The target is a DUF2470 domain-containing protein from Agrococcus.

Target sequence: MTFRYTDDVIEAVVHHMNGDHGDDQLAIVREHARPDAASATLVTLGADGLGFDVEVPEGPELVTERVTVAWPMPIAERADIRRAVVALMPRENTD

Starting minibinder sequence: SMEAPMEAEERAVRSHRAAVEELEELIREGKGGSKRARKLRRFIRIMEKLIRDIIPMMGREYMRSTLRAAGYTAEQADEIVAAQ

A model of the two together, with the target as the first chain:
């Protein structure tokens, strides 16, 4: 079954992540794409993954780049998105 | 691997150094209150936070050495590293 990234799903995830999980977004982007990111804002998601607007240093300026972080697992239902975000978080300690 | 975080650190430190040098030059020219100088101060503050966020990942001694290699004085490097 192919999961549909409807506008309602995208808006809900973006709102949730940007409201409640701002530090998580920066941590995800730093781990998987740009360790030198100064900020990261989730702006969309789709079959290719999570789409962020990311500020990075370029000389004495910050520039904004669009960064896509690929899904670490297949997305077949809404709950998979939450599982995927958890899987993308940096690990602090392991036994 | 460690190479991507090391490159990110070097970029952040070089960007911070470049902004500080430009701001110092503007101040010498009497333009310390200019729009450009205000933007540089804001950028410097942002970069100092980014560098502090990287320090725990790379270690204090390594970060200090990187700042010294980029041209910061020992006092400046110590101040940045100690700001955690």
């Amino acid at each position: 079954m192919t999961f549909r990234y409807t506008d309602d799903v995208i808006e809900a995830v973006v709102h949730h992540m940007n409201g409640d999980h701002g530090d998580d977004q920066l941590a995800i982007v730093r781990e998987h794409a740009r360790p030198d990111a100064a900020s990261a804002t989730l702006v969309t998601l789709g079959a290719d993954g999570l789409g962020f607007d990311v500020e990075v240093p370029e000389g004495p300026e910050l520039v904004t780049e669009r960064v896509t972080v690929a899904w670490p697992m297949p997305i077949a239902e809404r709950a998979d998105i939450r599982r995927a975000v958890v899987a993308l978080m940096p690990r602090e300690n392991t036994d | 691997s460690m190479e991507a975080p090391m490159e990110a650190e070097e970029r952040a430190v070089r960007s911070h150094r470049a902004a500080v040098e430009e701001l110092e030059e503007l101040i010498r020219e009497g333009k310390g209150g200019s729009k450009r100088a205000r933007k540089l101060r804001r950028f410097i503050r942002i970069m100092e936070k980014l560098i502090r966020d990287i320090i725990p990942m790379m270690g204090r001694e390594y970060m200090r050495s990187t700042l010294r290699a980029a041209g910061y004085t020992a006092e400046q490097a110590d101040e940045i590293v100690a700001a955690q």

Every structure and binding outcome here is a computer model's prediction about the interface, not a measurement.

The binder bearing D53E is predicted to engage the target about as tightly as its parent, the starting design. On the binder's second helix, D53 lies against target R30 and forms a salt bridge with it. Glutamate, one methylene longer, keeps the bridge but loses the packing, which suggests that the charge pair matters more than the exact fit. D53 stays.

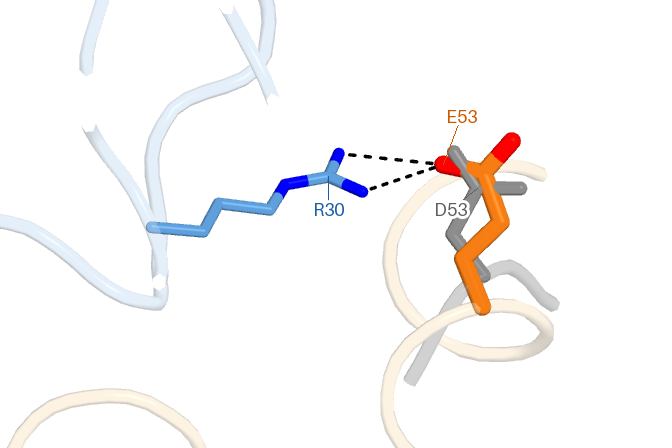
D53E beside target R30, with the old side chain in gray, the new one in orange and the target in blue. Dashes in these pictures mark polar contacts in a single prediction; the discussion ignores those that don't recur across predictions.

What I46E produces is weaker predicted binding. Binder I46, also on helix 2, rests against L62 on a target strand, and with glutamate there the model cannot place the binder reliably. The likely cost is that a carboxylate, which prefers water, is a poor partner for a leucine. The mutation is dropped.

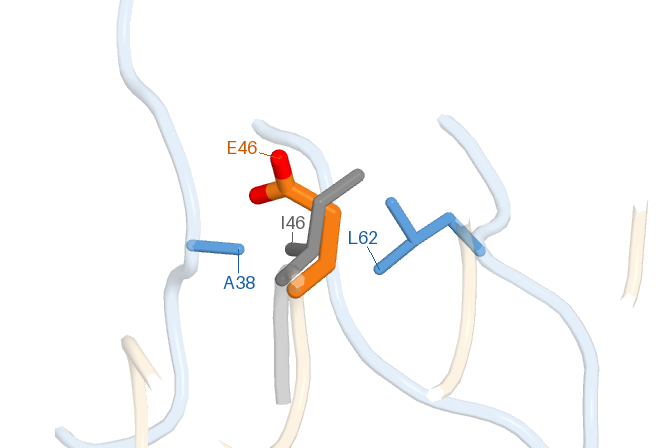
I46E overlaid on the parent's pose, with target A38 and L62.

Next comes I46P, and predicted binding is diminished by it. Again the isoleucine that meets target L62 is gone, and no dependable pose emerges. Proline may also distort the helix, having no amide hydrogen to donate, but loss of the hydrophobic contact would explain both mutants at this position. I46 is retained.

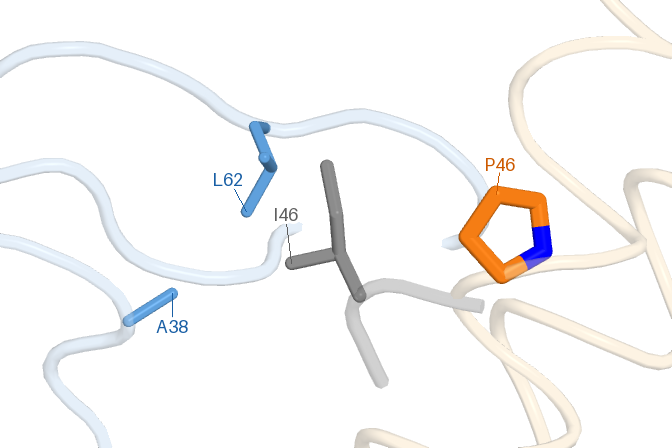
I46P superimposed on the parent's pose, near target A38 and L62.

For the E22F mutant, the computed result is a loss of binding relative to the parent. E22, on binder helix 1, only grazes target P60. An aromatic ring can stack on a proline, but this mutant has no well-defined docking in which to look for that. Perhaps the edge of the interface suits a flexible polar group better than a rigid ring. The parent is unchanged.

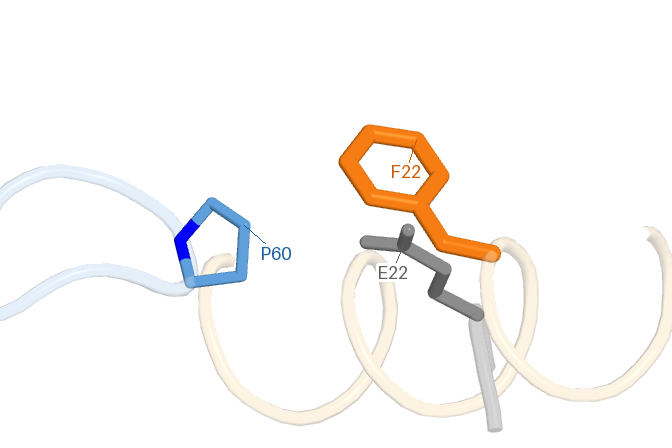
E22F laid over the parent's pose, next to target P60.

Predicted binding with L50G worsens. Binder L50 sits one turn along helix 2 from I46 and leans on target D36, whereas the glycine mutant finds no convincing position on the target. Glycine removes the whole side chain and favors helix poorly, so lost packing and a looser backbone could both contribute. The leucine stays.

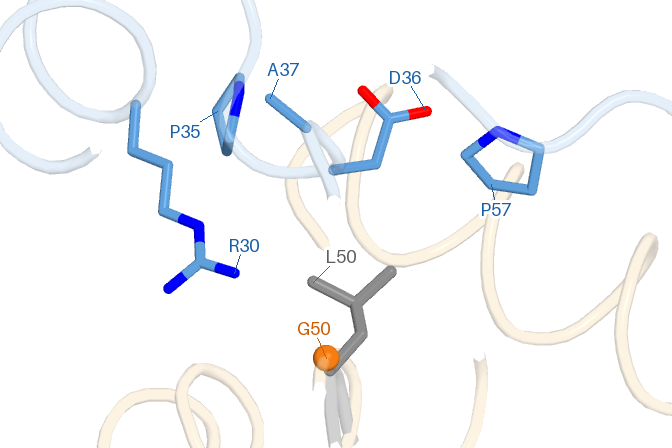
L50G placed on the parent's pose, among target R30, P35, D36, A37 and P57.

The binder bearing A8K is expected to engage the target less tightly than the parent does. A8, early in binder helix 1, tucks its methyl group against P35 and D36 in a target loop. Lysine could in principle pair with that aspartate, but the binding mode becomes uncertain, possibly because there is too little room for a long side chain. The mutation is not kept.

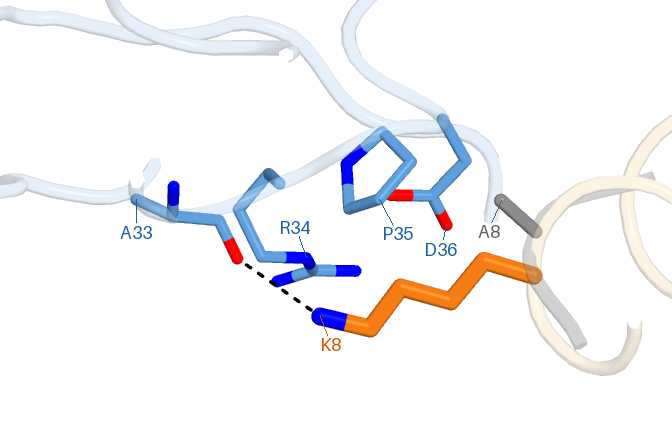
A8K with target A33, R34, P35 and D36.

What A8N produces in the model is weaker binding. Asparagine is much shorter than lysine and carries no charge, yet the alanine's fit against target P35 and D36 again gives way to an unreliable pose. Charge alone therefore cannot explain both results, and I would suspect that even modest extra bulk is unwelcome. A8 remains.

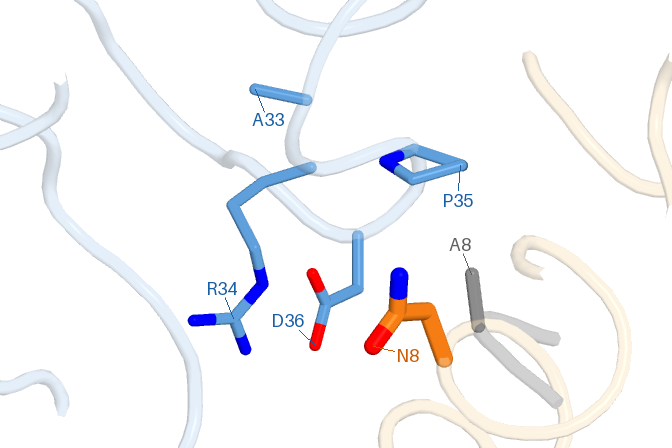
A8N alongside target residues A33 through D36.

Here the mutation is R11V, and predicted binding is diminished. R11, on binder helix 1, makes a salt bridge with target D36 while lying close to the similarly charged target R34. Valine removes both the attraction and the repulsion, and the model no longer settles on a complex. The bridge seems to be worth more than the repulsion costs, so R11 stays.

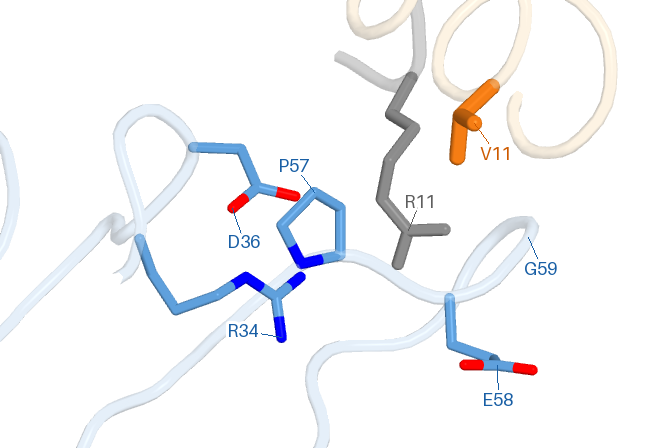
R11V overlaid on the parent's pose, with target R34, D36, P57, E58 and G59.

For E22W, the prediction is a loss of binding relative to the parent. The binder glutamate's glancing contact with target P60 is exchanged for a large indole, and the docking is as uncertain as it is with phenylalanine. Both results argue against an aromatic here, although so slight an original contact does little to explain why. E22 is retained.

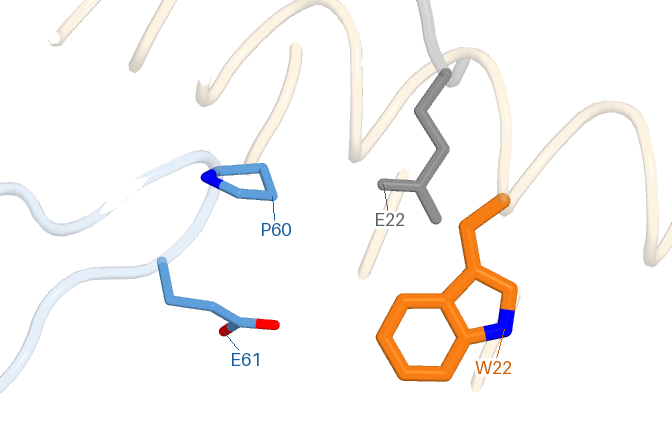
E22W superimposed on the parent's pose, beside target P60.

Modelled binding with A8L worsens. Leucine keeps the position nonpolar and is comfortable in a helix, but it yields no trustworthy pose to replace the alanine's packing against target P35 and D36. Charged, polar and hydrophobic replacements have now all lost ground, which points to size as the common problem. The binder keeps A8.

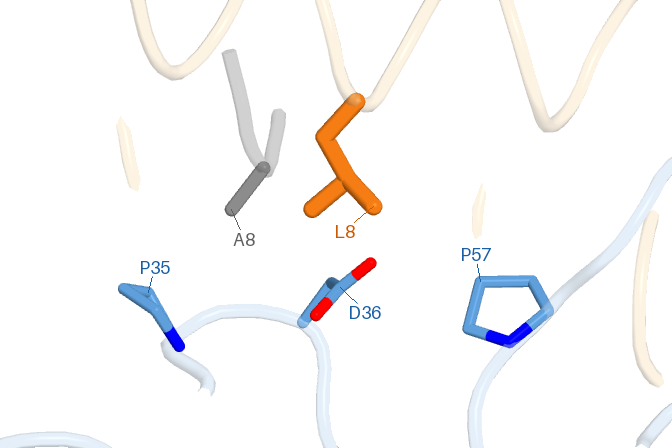
L8 of the A8L mutant laid over the parent's pose, with target P35, D36 and P57.

The binder bearing R11Y is predicted to hold the target less tightly than the parent does. Tyrosine offers more reach than valine and can donate a hydrogen bond, but it cannot reproduce the salt bridge to target D36, and the binder's placement is again unresolved. Loss of that charge pair is the simplest reading of both mutants. The starting design remains the parent.

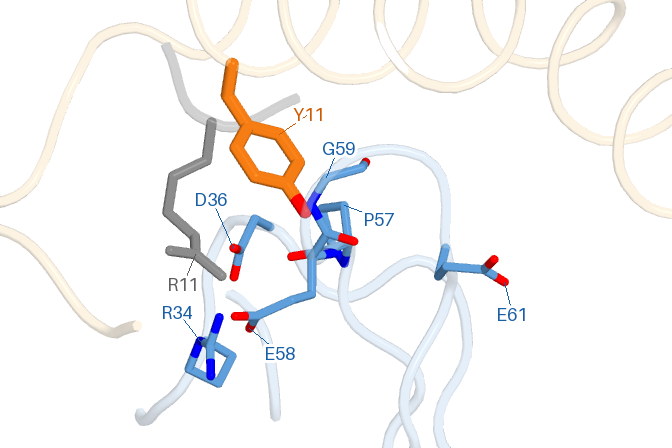
R11Y placed on the parent's pose, with target R34, D36, P57, E58, G59 and E61.

What E79D produces is far tighter predicted binding. E79, on binder helix 3, has no persistent contact with the target, whereas D79 forms a salt bridge with R91 on a target helix. Contacts also appear elsewhere: binder A18 meets target P60, and binder M57 settles against target R30 and P35. Since the charge is unchanged, the gain probably comes from geometry. The shorter side chain may present its carboxylate where the arginine can use it, seating the binder so that the other two helices pack more fully. This mutant becomes the parent.

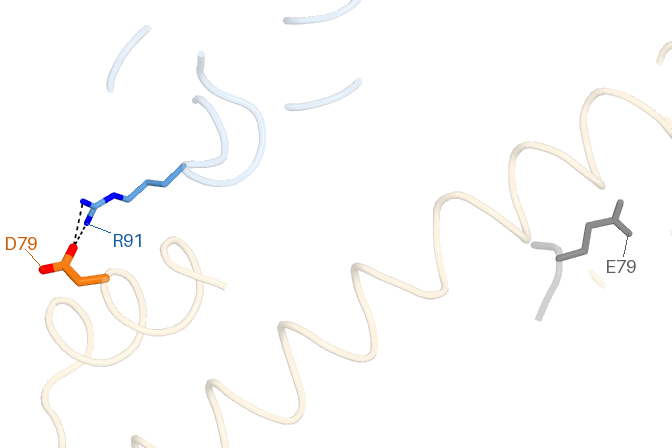
E79D and target R91, with the previous binder overlaid on the new pose.

E75D is examined on this new parent, and predicted binding is greatly diminished. E75, one turn before D79 on binder helix 3, makes no lasting target contact, and D75 merely brushes target R91. It might disturb the neighboring salt bridge or weaken the helix, but the contacts do not account for so large a loss. The same substitution evidently behaves very differently one turn away. E75 stays, as does D79.

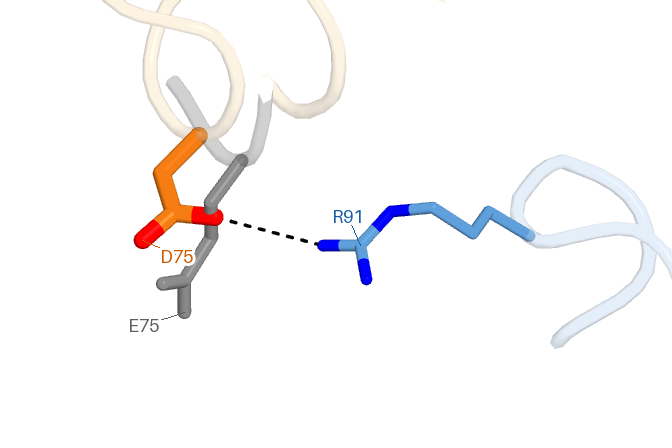
E75D and target R91, with the parent superimposed on the mutant's pose.

For the D78S mutant, the computed result is a gain in binding over the parent. Binder D78 only skims target R91, while S78 packs against it. Removing a negative charge near an arginine may seem an odd way to improve things, but binder D79 already supplies a partner, and a small neutral neighbor plausibly lets the arginine lie closer to helix 3. The parent now carries E79D and D78S.

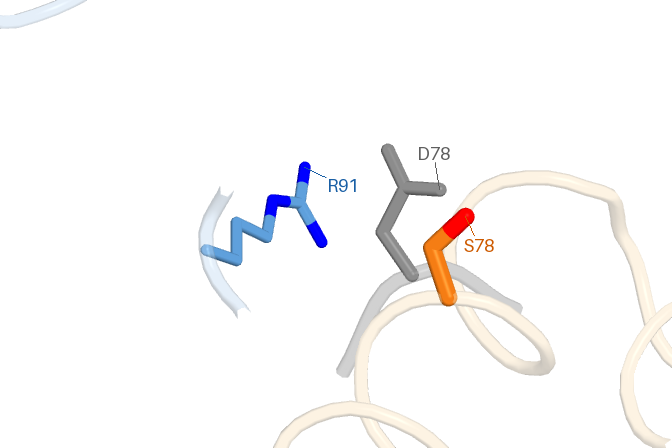
D78S next to target R91.

Predicted binding with R41Q holds. Position 41 is on binder helix 2, but neither arginine nor glutamine keeps up any contact with the target. That is presumably why removing the positive charge makes so little difference, and the mutation is not carried forward.

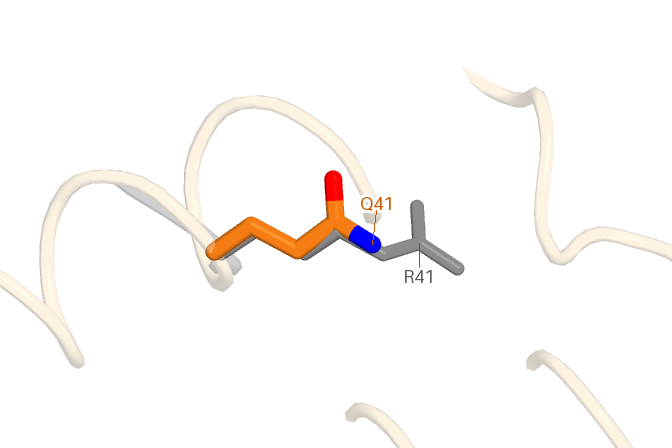
R41Q, with no target residue near enough to be drawn.

The binder bearing E29Q is expected to engage the target about as tightly as the parent does. This swaps an acid on binder helix 1 for an amide of nearly the same shape. Neither has a stable partner on the target, consistent with a charge that contributes little to the interface. E29 is left in place.

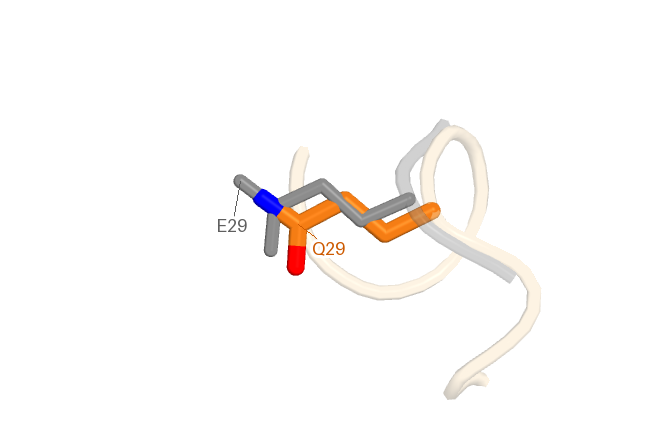
E29Q, with no target residue within drawing range.

What R38K produces is essentially unaltered predicted binding. The mutation preserves a positive charge on binder helix 2, at a position that makes no sustained target contact before or after. There appears to be little to gain or lose, and the parent keeps R38.

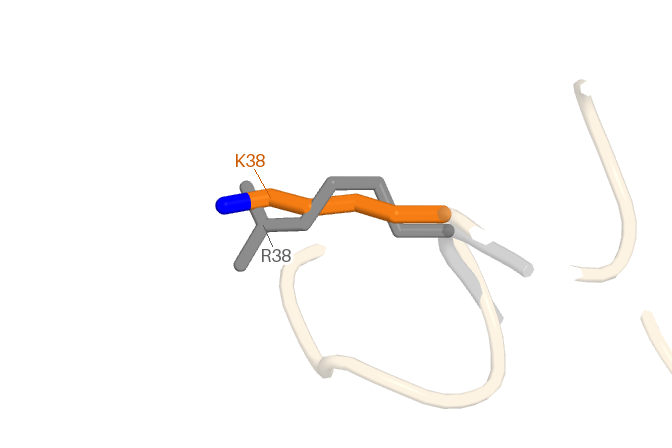
R38K, with the target too distant for any of its residues to appear.

Here E9H is examined, and predicted binding is enhanced by it. Position 9 follows A8 on binder helix 1, yet neither glutamate nor histidine touches the target consistently, so direct contacts do not explain the gain. Removing a negative charge from a helix that approaches acidic target residues such as D36 might help at a distance, but that is conjecture. The mutation is kept.

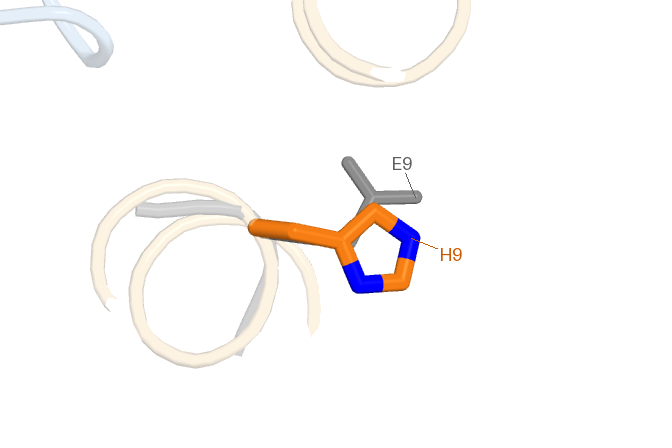
E9H, with no target residue close enough to show.

The best design overall carries E9H, D78S and E79D. It is predicted to bind far better than the starting design, and its interface is modelled with confidence.

Final sequence: SMEAPMEAHERAVRSHRAAVEELEELIREGKGGSKRARKLRRFIRIMEKLIRDIIPMMGREYMRSTLRAAGYTAEQASDIVAAQ

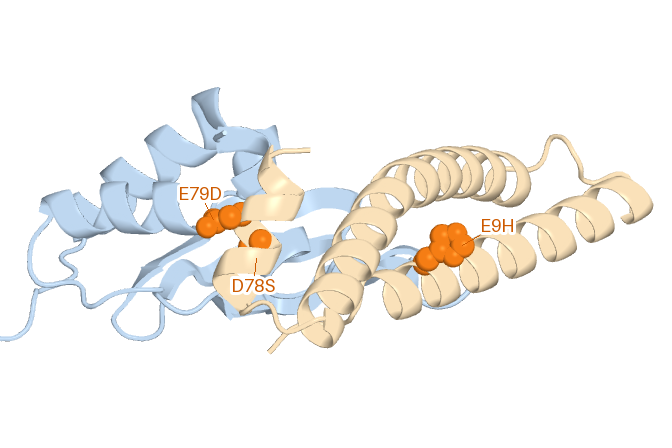
The whole final complex, with the target in pale blue, the binder in pale orange and the side chains that differ from the start as orange spheres.

What the predictions favor against this target is close packing on two loops and the adjoining strands, bordered by salt bridges. On binder helix 1, that means a residue as small as alanine at position 8, against target P35 and D36, and arginine at 11 to pair with D36. Binder S15 hydrogen-bonds to the backbone of target G59 and binder A19 rests on target P60, although neither is tested by mutation.

On helix 2, the predictions favor substantial hydrophobic side chains: I46 against target L62, and L50 against target D36 and P57. Either acid at binder position 53 serves target R30. Binder F43, M47 and M57 extend the packing, while binder R36 and R60 pair with target E61 and E92, respectively, and E3, in a binder loop, pairs with target R34. These supporting roles are read from the modelled structure alone.

On helix 3, the preferred arrangement surrounds target R91 with aspartate at binder position 79 for the salt bridge, a small neutral serine at 78, and further packing from A82. Histidine is favored over glutamate at binder position 9 for reasons that remain unclear, and the substitutions tried at 29, 38 and 41 make little difference. In the binder, the predictions argue against enlarging A8, giving up the charge of R11, putting aromatics at 22, placing glutamate or proline at 46, stripping L50 to glycine, and shortening E75 to aspartate.